The target is a response regulator from Phenylobacterium.

Target sequence: MDLKALRLLVVDDNRHAAEIVKSILASVGAQDIADAATPDRAFKLMKEMPFDVVVVDQNLGQGDDGIQLVRRIRSDPSSPNPYVPILMLTGYTEQRRVKAARDAGVTEFLSKPFTITGLLRRMDALIHAPRPFVRSADYFGPDRRRRADPDYTGPERRNRD

Starting minibinder: QSNGKILKFEDMSALEREYIKSQMEKLTKEEIEELERKGIIELDEDGNVILLSREEYYDRVNEILEKKKQ

The predicted pose of the binder on its target:
Amino acid sequence: MDLKALRLLVVDDNRHAAEIVKSILASVGAQDIADAATPDRAFKLMKEMPFDVVVVDQNLGQGDDGIQLVRRIRSDPSSPNPYVPILMLTGYTEQRRVKAARDAGVTEFLSKPFTITGLLRRMDALIHAPRPFVRSADYFGPDRRRRADPDYTGPERRNRD
Amino acid sequence: QSNGKILKFEDMSALEREYIKSQMEKLTKEEIEELERKGIIELDEDGNVILLSREEYYDRVNEILEKKKQ
């Protein structure tokens, strides 16, 4: 599936930043891109129409409120699609902040400043390599494991099937 | 929550439709019939999937597909 058939939501309180993201996505064929400057507007738009991908800036003007939007999308009972792929744009590479966003249910990350190629590579992963969702007592979101076989650690293969 | 919210094929996003179609192609006839019998899915007049419970669909189908990988 190419971007032409997809509906994309870009969430960023910085208008110039949002336009850069939209322009890059349009350059590869995206035709249906909405934007929202706040978490509440983003959630309202999601209730009005189905989105295929949400691109969220980590900071929407009040700390890490982009992460709080992700938690709301994944956990709020009124969420219109708790399974939506989410790409988070982040200026922070600190491991604790990355873990907090991952624990909220972010699908893919992209560090700022980013390249056109970097953005498109992450979008491609969301679209063509979707991970199944997992649910536990304190997490709901895409599978966070790197491999499909988390118990494998050696060459021996008994009970592998 | 698993509250029985119905999701018709035309109300899904394009990616969700494609993803569900891909998953359903990996299921056996018996597995699909079980999902129908339990009230998790329906097929519309064009053969497209209606999710009678989106949460139950993903929970059960992901479990089934994980077992097939093993």
């Amino acid at each position: 599936m190419d971007l032409k058939a997809l509906r994309l939501l870009v969430v960023d309180d910085n208008r110039h930043a949002a336009e850069i993201v939209k322009s890059i996505l349009a350059s590869v064929g995206a035709q249906d891109i909405a934007d929202a400057a706040t978490p509440d507007r983003a959630f309202k738009l999601m209730k009005e129409m189905p989105f295929d991908v949400v691109v969220v800036d980590q900071n929407l003007g009040q700390g890490d409120d982009g992460i709080q939007l992700v938690r709301r999308i994944r956990s709020d009972p009124s969420s219109p699609n708790p399974y939506v792929p989410i790409l988070m744009l982040t200026g922070y590479t600190e491991q604790r902040r990355v873990k907090a966003a991952r624990d909220a249910g972010v699908t893919e990350f992209l560090s700022k400043p980013f390249t056109i190629t970097g953005l498109l590579r992450r979008m491609d992963a969301l679209i063509h390599a979707p991970r199944p969702f997992v649910r536990s007592a304190d997490y709901f979101g895409p599978d966070r494991r790197r491999r499909a076989d988390p118990d494998y650690t050696g060459p021996e293969r008994r009970n592998r099937d | 929550q698993s509250n029985g919210k119905i999701l018709k094929f035309e109300d899904m996003s394009a990616l969700e439709r494609e993803y569900i179609k891909s998953q359903m192609e990996k299921l056996t006839k018996e597995e699909i019939e079980e999902l129908e019998r339990k009230g998790i899915i329906e097929l519309d007049e064009d053969g497209n999937v209606i999710l009678l419970s989106r949460e139950e669909y993903y929970d059960r189908v992901n479990e089934i597909l994980e077992k097939k990988k093993q």

Every structure and every effect on binding described here is computed, not measured.

The first step makes two mutations in the binder, Asp11 to Trp and Tyr58 to Met, and predicted affinity falls sharply. Asp11 sits in a loop and only grazes the target's Pro50, while Tyr58, on the third helix, rests against the target's Tyr83. The variant has no reliable modelled placement. The bulky tryptophan or the lost aromatic ring could be responsible, and the starting design remains the incumbent.

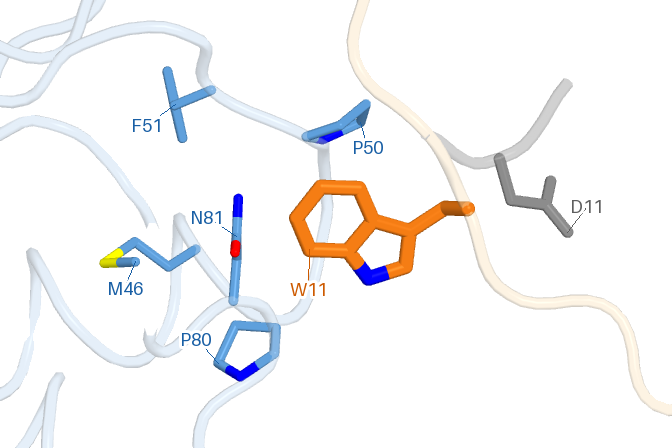
Asp11 to Trp near the target's Pro50, Phe51 and Asn81, with the old side chain in gray, the new one in orange and target residues in blue. In every panel, a dashed line is a polar contact in that particular model; only those that persist from model to model count as bonds in the text.

Next come Tyr58 to Ala and Gln70 to Arg, which are predicted to destabilize the complex severely. No trustworthy pose emerges. Gln70, at the binder's tail, has no steady contact to lose, so the likelier cause is removing the ring that lies against the target's Tyr83.

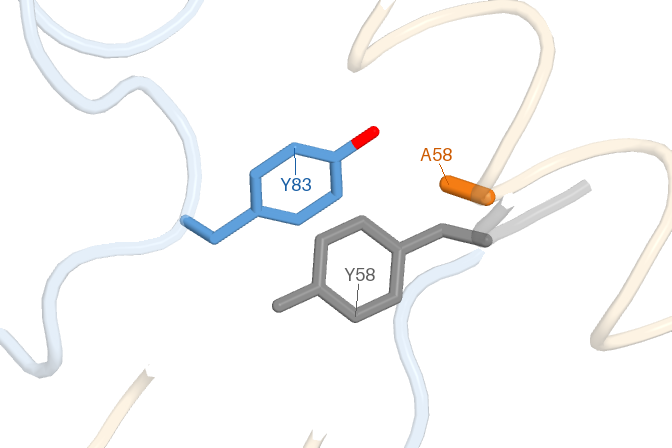
Tyr58 to Ala beside the target's Tyr83.

With Ser13 to Glu alone, predicted binding is much weaker. This serine, in the loop before the binder's first helix, touches the target's Pro50 and Asp52 and hydrogen bonds to the latter. The variant cannot be placed with confidence, but glutamate would plausibly trade that bond for repulsion between like charges.

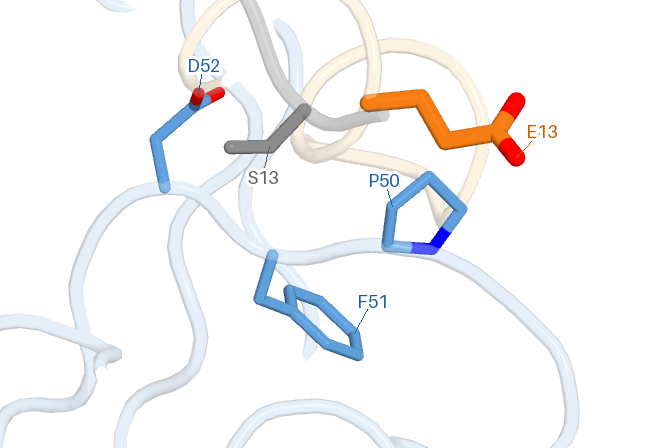
Ser13 to Glu, laid onto the earlier design's pose, with the target's Pro50, Phe51 and Asp52.

Leu15 to His is expected to reduce affinity greatly, and leaves the pose uncertain. From the first helix, Leu15 hydrogen bonds through its backbone to the target's Asp52 and nestles against both Asp52 and Ile127. Histidine has the same backbone, which suggests that its flat, polar ring is a poor substitute for leucine's greasy branches.

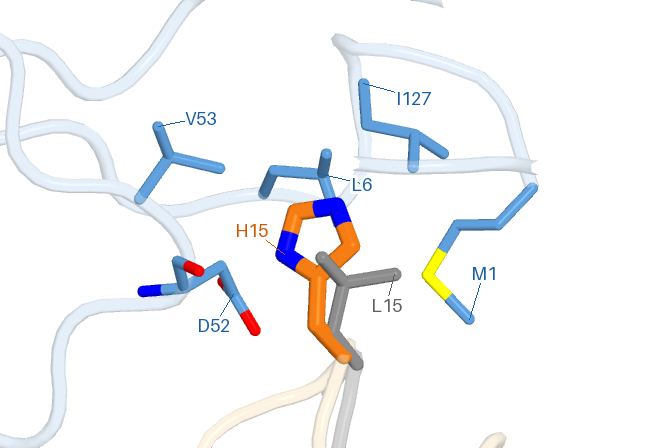
Leu15 to His, laid onto the earlier design's pose, near the target's Leu6, Asp52 and Ile127.

The fifth step pairs Tyr19 to Phe with Glu55 to Gly, and the modelled interaction gets weaker. On the first helix, Tyr19 leans on the target's Pro130, whereas phenylalanine finds no steady partner. On the third, Glu55 lies along the target's Arg135 and forms a salt bridge with it, while glycine merely brushes the target's Tyr83. The binder's Glu18 also loses touch with the target's Met1. Either mutation could account for the decline.

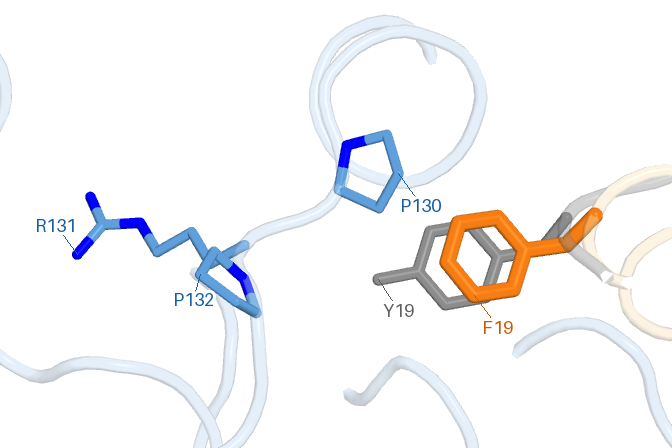
Tyr19 to Phe beside the target's Pro130, Arg131 and Pro132.

Leu15 to Ala, together with Gln70 to Asn, brings a steep fall in predicted affinity, with no dependable pose. Since Gln70 is not steadily engaged, suspicion falls on position 15, where a methyl group is probably too short to reach the target's Ile127.

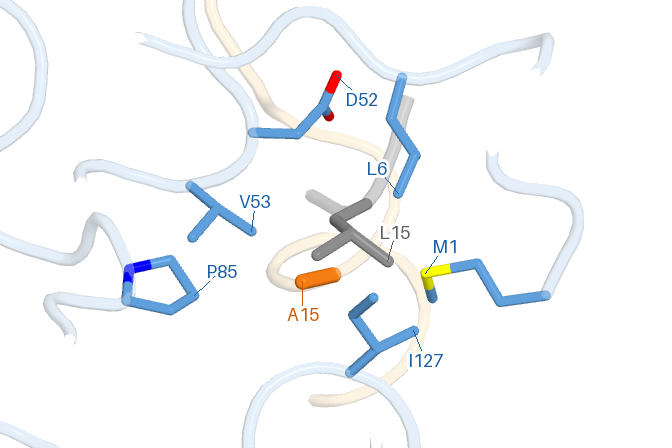
Leu15 to Ala near the target's Leu6, Asp52 and Ile127.

Met12 to Glu and Lys67 to Ala are predicted to destabilize the complex badly, leaving its arrangement unresolved. The old contacts explain little: Met12, in the loop, just skims the target's Pro50, and Lys67, on the third helix, has no regular partner. Methionine may help support the loop, or the added acid may sit too near the target's Asp52.

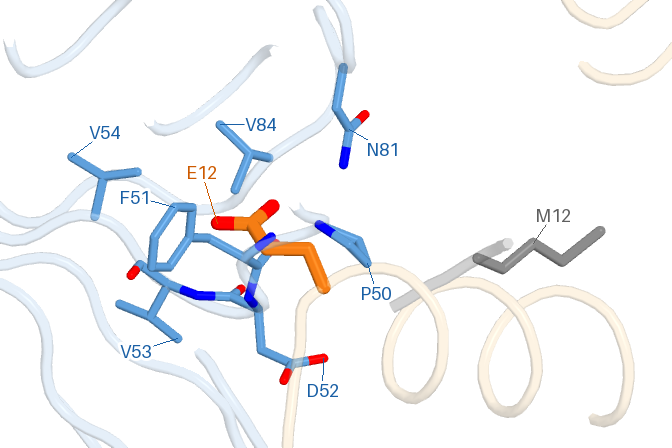
Met12 to Glu, laid onto the earlier design's pose, near the target's Pro50, Phe51 and Asp52.

When Ser13 to Ala is combined with Gln70 to His, predicted binding is far weaker and the binder has no convincing placement. Alanine lacks the hydroxyl that serine offers the target's Asp52. That looks more important than a change at the unengaged tail, though this step cannot separate them.

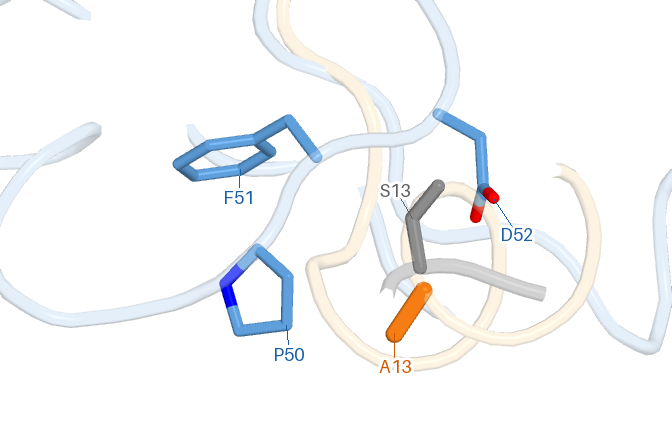
Ser13 to Ala, laid onto the earlier design's pose, with the target's Pro50, Phe51 and Asp52.

Glu55 to Met, on its own, is predicted to stabilize the complex. The salt bridge to the target's Arg135 disappears, but methionine still lies against that residue. Arginine has a hydrocarbon stem that a long nonpolar side chain can cover, and this may be worth more than an exposed charge pair competing with water. The Met55 design becomes the incumbent.

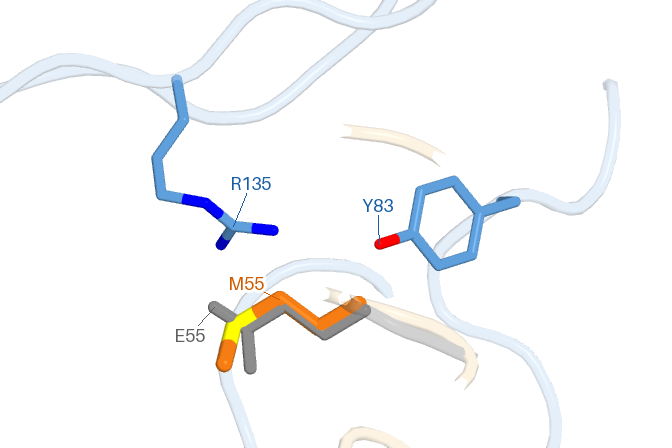
Glu55 to Met with the target's Tyr83 and Arg135.

On this background, Glu16 to Phe with Asn62 to Gly makes the modelled interaction much weaker, and no firm pose results. Both original contacts are light: Glu16, on the first helix, with the target's Asp52 and Asn81, and Asn62, on the third, with its Pro132 and Phe133. Phenylalanine might crowd the interface or glycine might loosen the helix, but the contacts do not settle it.

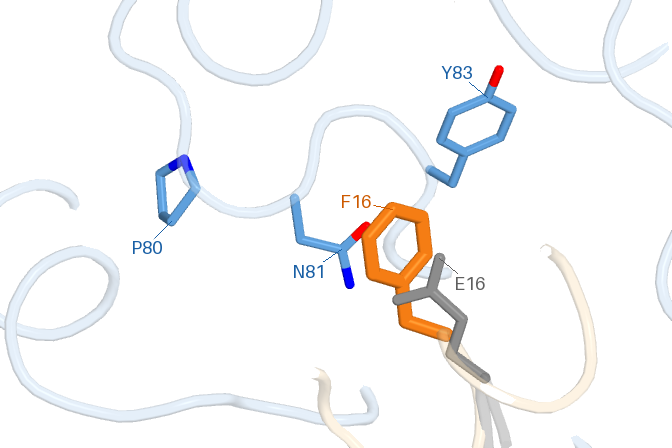
Glu16 to Phe near the target's Pro80, Asn81 and Tyr83.

Asn3 to Lys and Asp59 to Glu are together expected to reduce affinity. Position 3, near the binder's N-terminus, has no lasting contact before or after. Position 59, on the third helix, forms a salt bridge with the target's Arg135 as either acid. The contacts therefore leave the loss unexplained, although the longer glutamate may pay more to hold still.

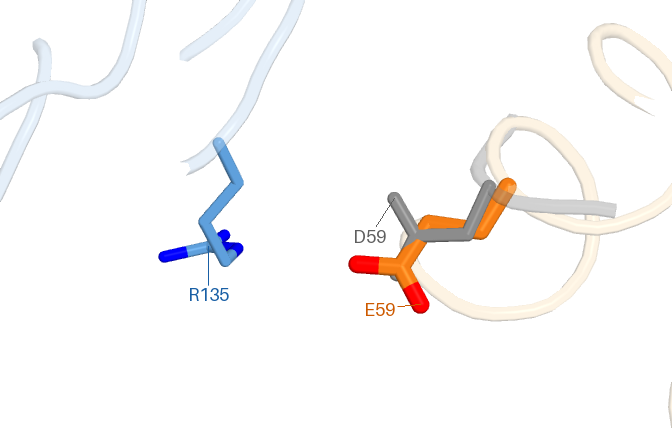
Asp59 to Glu beside the target's Arg135.

With Leu15 to Arg and Glu66 to Gln, predicted affinity falls a long way and the pose becomes unreliable. Glu66, late in the third helix, only glances off the target's Arg145. Arginine at 15 might seem a natural partner for the target's Asp52, but it also puts a long, charged group where leucine meets Ile127, probably the greater disturbance.

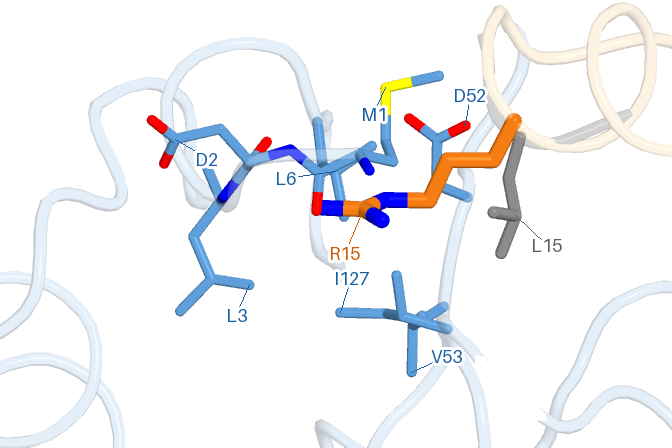
Leu15 to Arg, laid onto the earlier design's pose, near the target's Leu6, Asp52 and Ile127.

Asp11 to Ala leaves predicted binding essentially unchanged. Alanine settles against the target's Pro50, which aspartate only grazed, yet the closer contact brings no clear gain. The acid appears dispensable here, and the incumbent keeps Asp11.

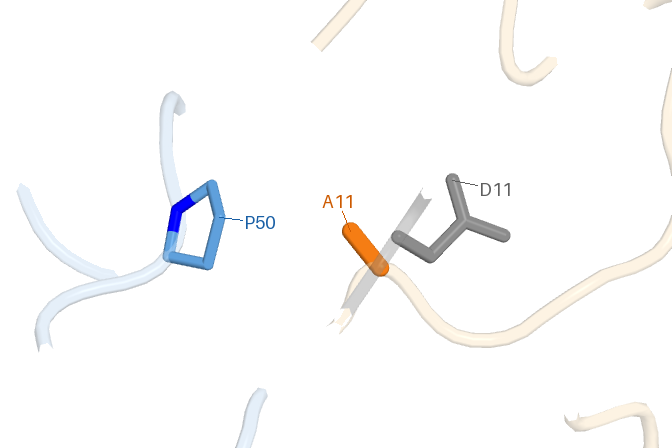
Asp11 to Ala beside the target's Pro50.

Ser13 to Ala returns, this time alone, and is predicted to destabilize the complex strongly. Again the binder cannot be placed reliably. Removing just the hydroxyl is enough, which points to the hydrogen bond with the target's Asp52 as an anchor and also fits the glutamate result.

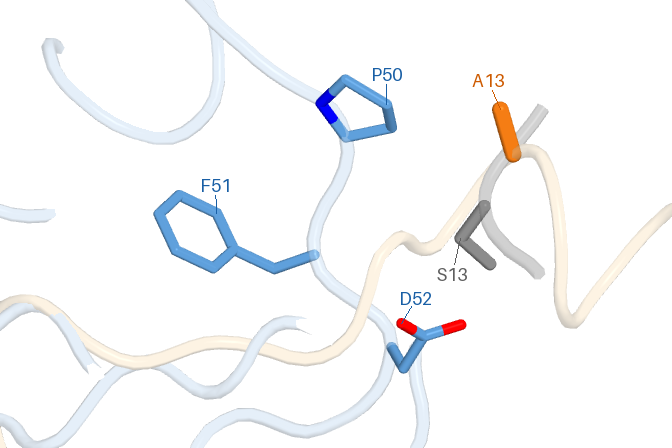
Ser13 to Ala as a single mutation, laid onto the earlier design's pose, with the target's Pro50, Phe51 and Asp52.

The following step combines Leu15 to Ser with Met55 to Ser, and the modelled interaction gets far weaker, with no credible pose. Small polar groups replace the nonpolar side chains that meet the target's Ile127 and Arg135. Both losses could matter, and their shares cannot be told apart.

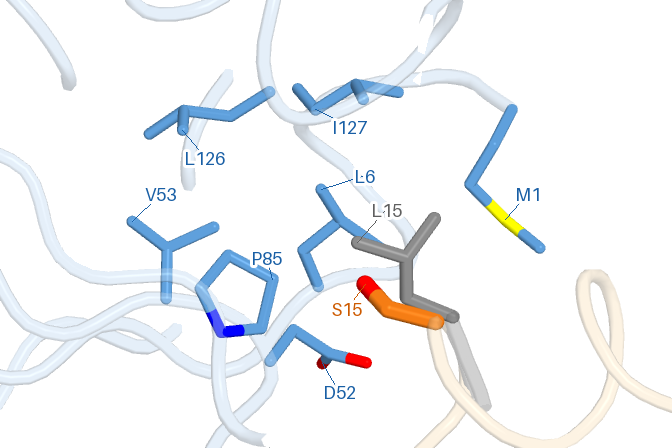
Leu15 to Ser, laid onto the earlier design's pose, near the target's Leu6, Asp52 and Ile127.

Tyr58 to Phe is expected to reduce affinity substantially. Phenylalanine still rests against the target's Tyr83, so the contacts do not explain the drop. The tyrosine hydroxyl seems to matter, perhaps by positioning the ring or supporting the binder's fold. Methionine and alanine, tried here earlier, lack it too.

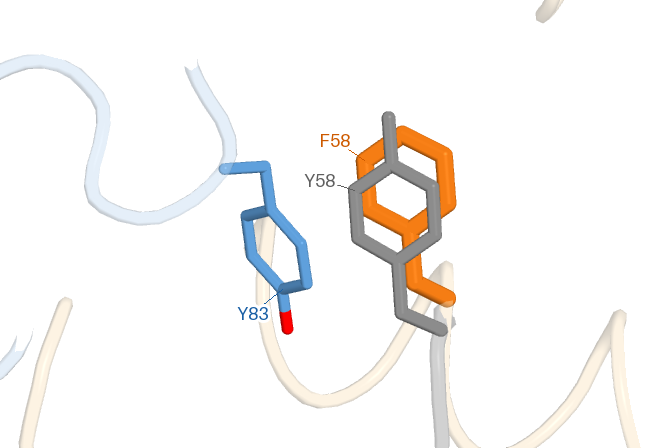
Tyr58 to Phe beside the target's Tyr83.

Leu15 to Ala, now without a second mutation, makes predicted binding much weaker and leaves the pose in doubt. Alanine suits a helix and could still form the backbone bond to the target's Asp52. The leucine side chain, with its fit against Asp52 and Ile127, thus appears necessary in its own right.

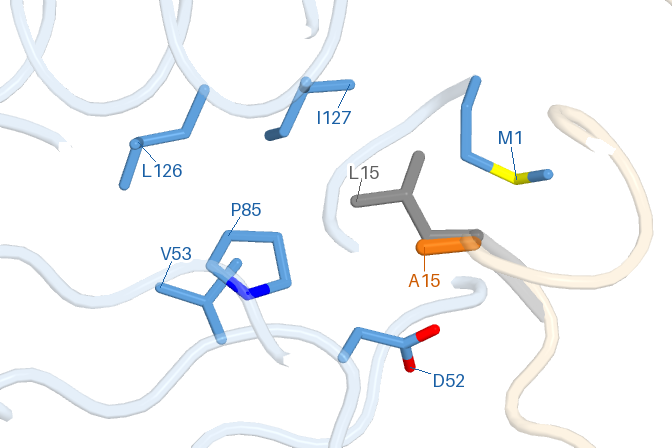
Leu15 to Ala as a single mutation, laid onto the earlier design's pose, near the target's Asp52, Val53 and Ile127.

Met12 to Gln and Arg54 to Lys send predicted affinity steeply down, and no placement can be trusted. In the incumbent, Arg54 reaches from the third helix to hydrogen bond with the target's Pro80 backbone and Asn81, while lying against Asn81 and Tyr83. Lysine keeps the charge but lacks the flat guanidinium group suited to that network. Still, Met12 contributes an ambiguity: its contact with the target's Pro50 is faint, yet both variants that replace it fare poorly.

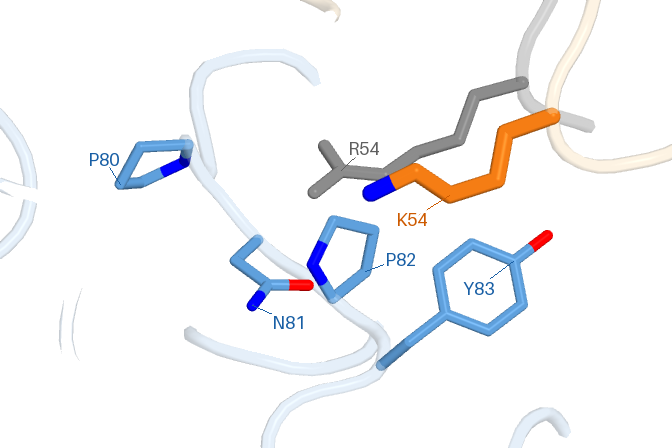
Arg54 to Lys with the target's Pro80, Asn81, Pro82 and Tyr83.

Ser2 to Ala and Ala14 to Ile are together predicted to stabilize the complex. On the first helix, isoleucine keeps alanine's backbone hydrogen bond to the target's Asp52 and adds a hydrophobic contact with its Leu6. Ala2 lightly brushes the target's Pro77 and Ser79, where serine had no steady contact. The isoleucine is the more plausible source of the gain, though neither mutation is tested alone. Both pass into the new incumbent.

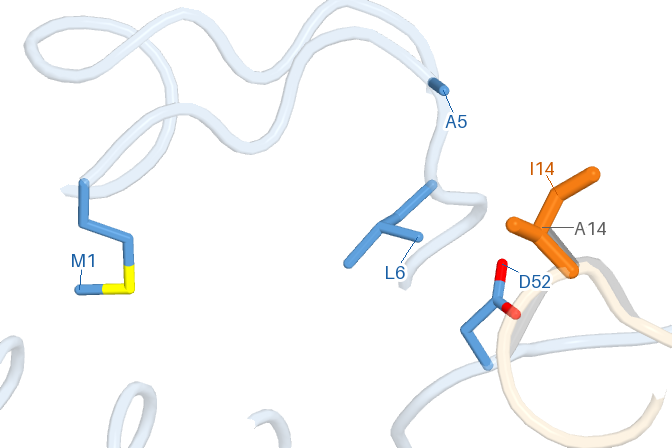
Ala14 to Ile with the target's Met1, Ala5, Leu6 and Asp52.

This design is the best overall, carrying Ser2 to Ala, Ala14 to Ile and Glu55 to Met. Its interface is modelled with confidence, and its predicted binding is far stronger than that of the starting design.

Final minibinder: QANGKILKFEDMSILEREYIKSQMEKLTKEEIEELERKGIIELDEDGNVILLSRMEYYDRVNEILEKKKQ

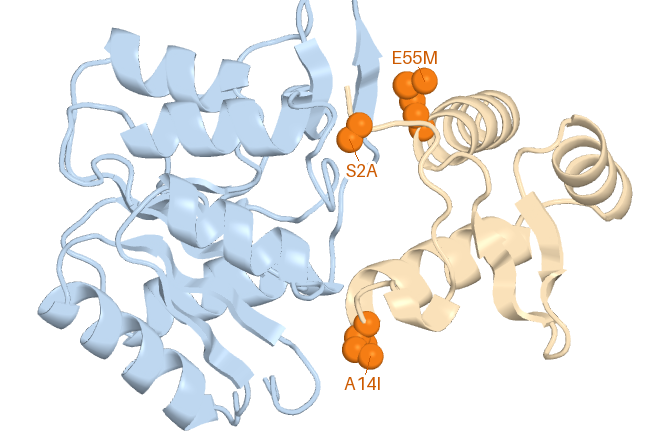
The whole final complex, with the target in pale blue, the binder in pale orange and the side chains that differ from the start as orange spheres.

The predictions favor a binder that grips this target in two places. The first centers on the target's Asp52, which takes hydrogen bonds from the binder's Ser13 side chain and the backbone of residues 14 and 15. Position 13 calls for a small hydroxyl side chain. Its neighbors are best hydrophobic, with Ile14 against the target's Leu6 and Leu15 against Leu6 and Ile127. Nearby, the binder's Tyr19 covers the target's Pro130.

The second grip comes from the binder's third helix. The favored arrangement has Arg54 bonding to the target's Pro80 backbone and Asn81, Tyr58 against the target's Tyr83, and both a long nonpolar Met55 and an acidic Asp59 at the target's Arg135. In the final model, the binder's Asn62 also hydrogen bonds to the backbone of the target's Phe133.

The predictions argue most clearly against removing the hydroxyl at binder position 13 or 58, putting an acid at 13, and making 15 small or polar. Replacing Met12, Arg54 or Asp59 also looks risky, although that evidence comes only from paired mutations. The computed gains come with added nonpolar contact beside the existing polar anchors, while those anchors at Asp52 and Asn81 on the target stay intact.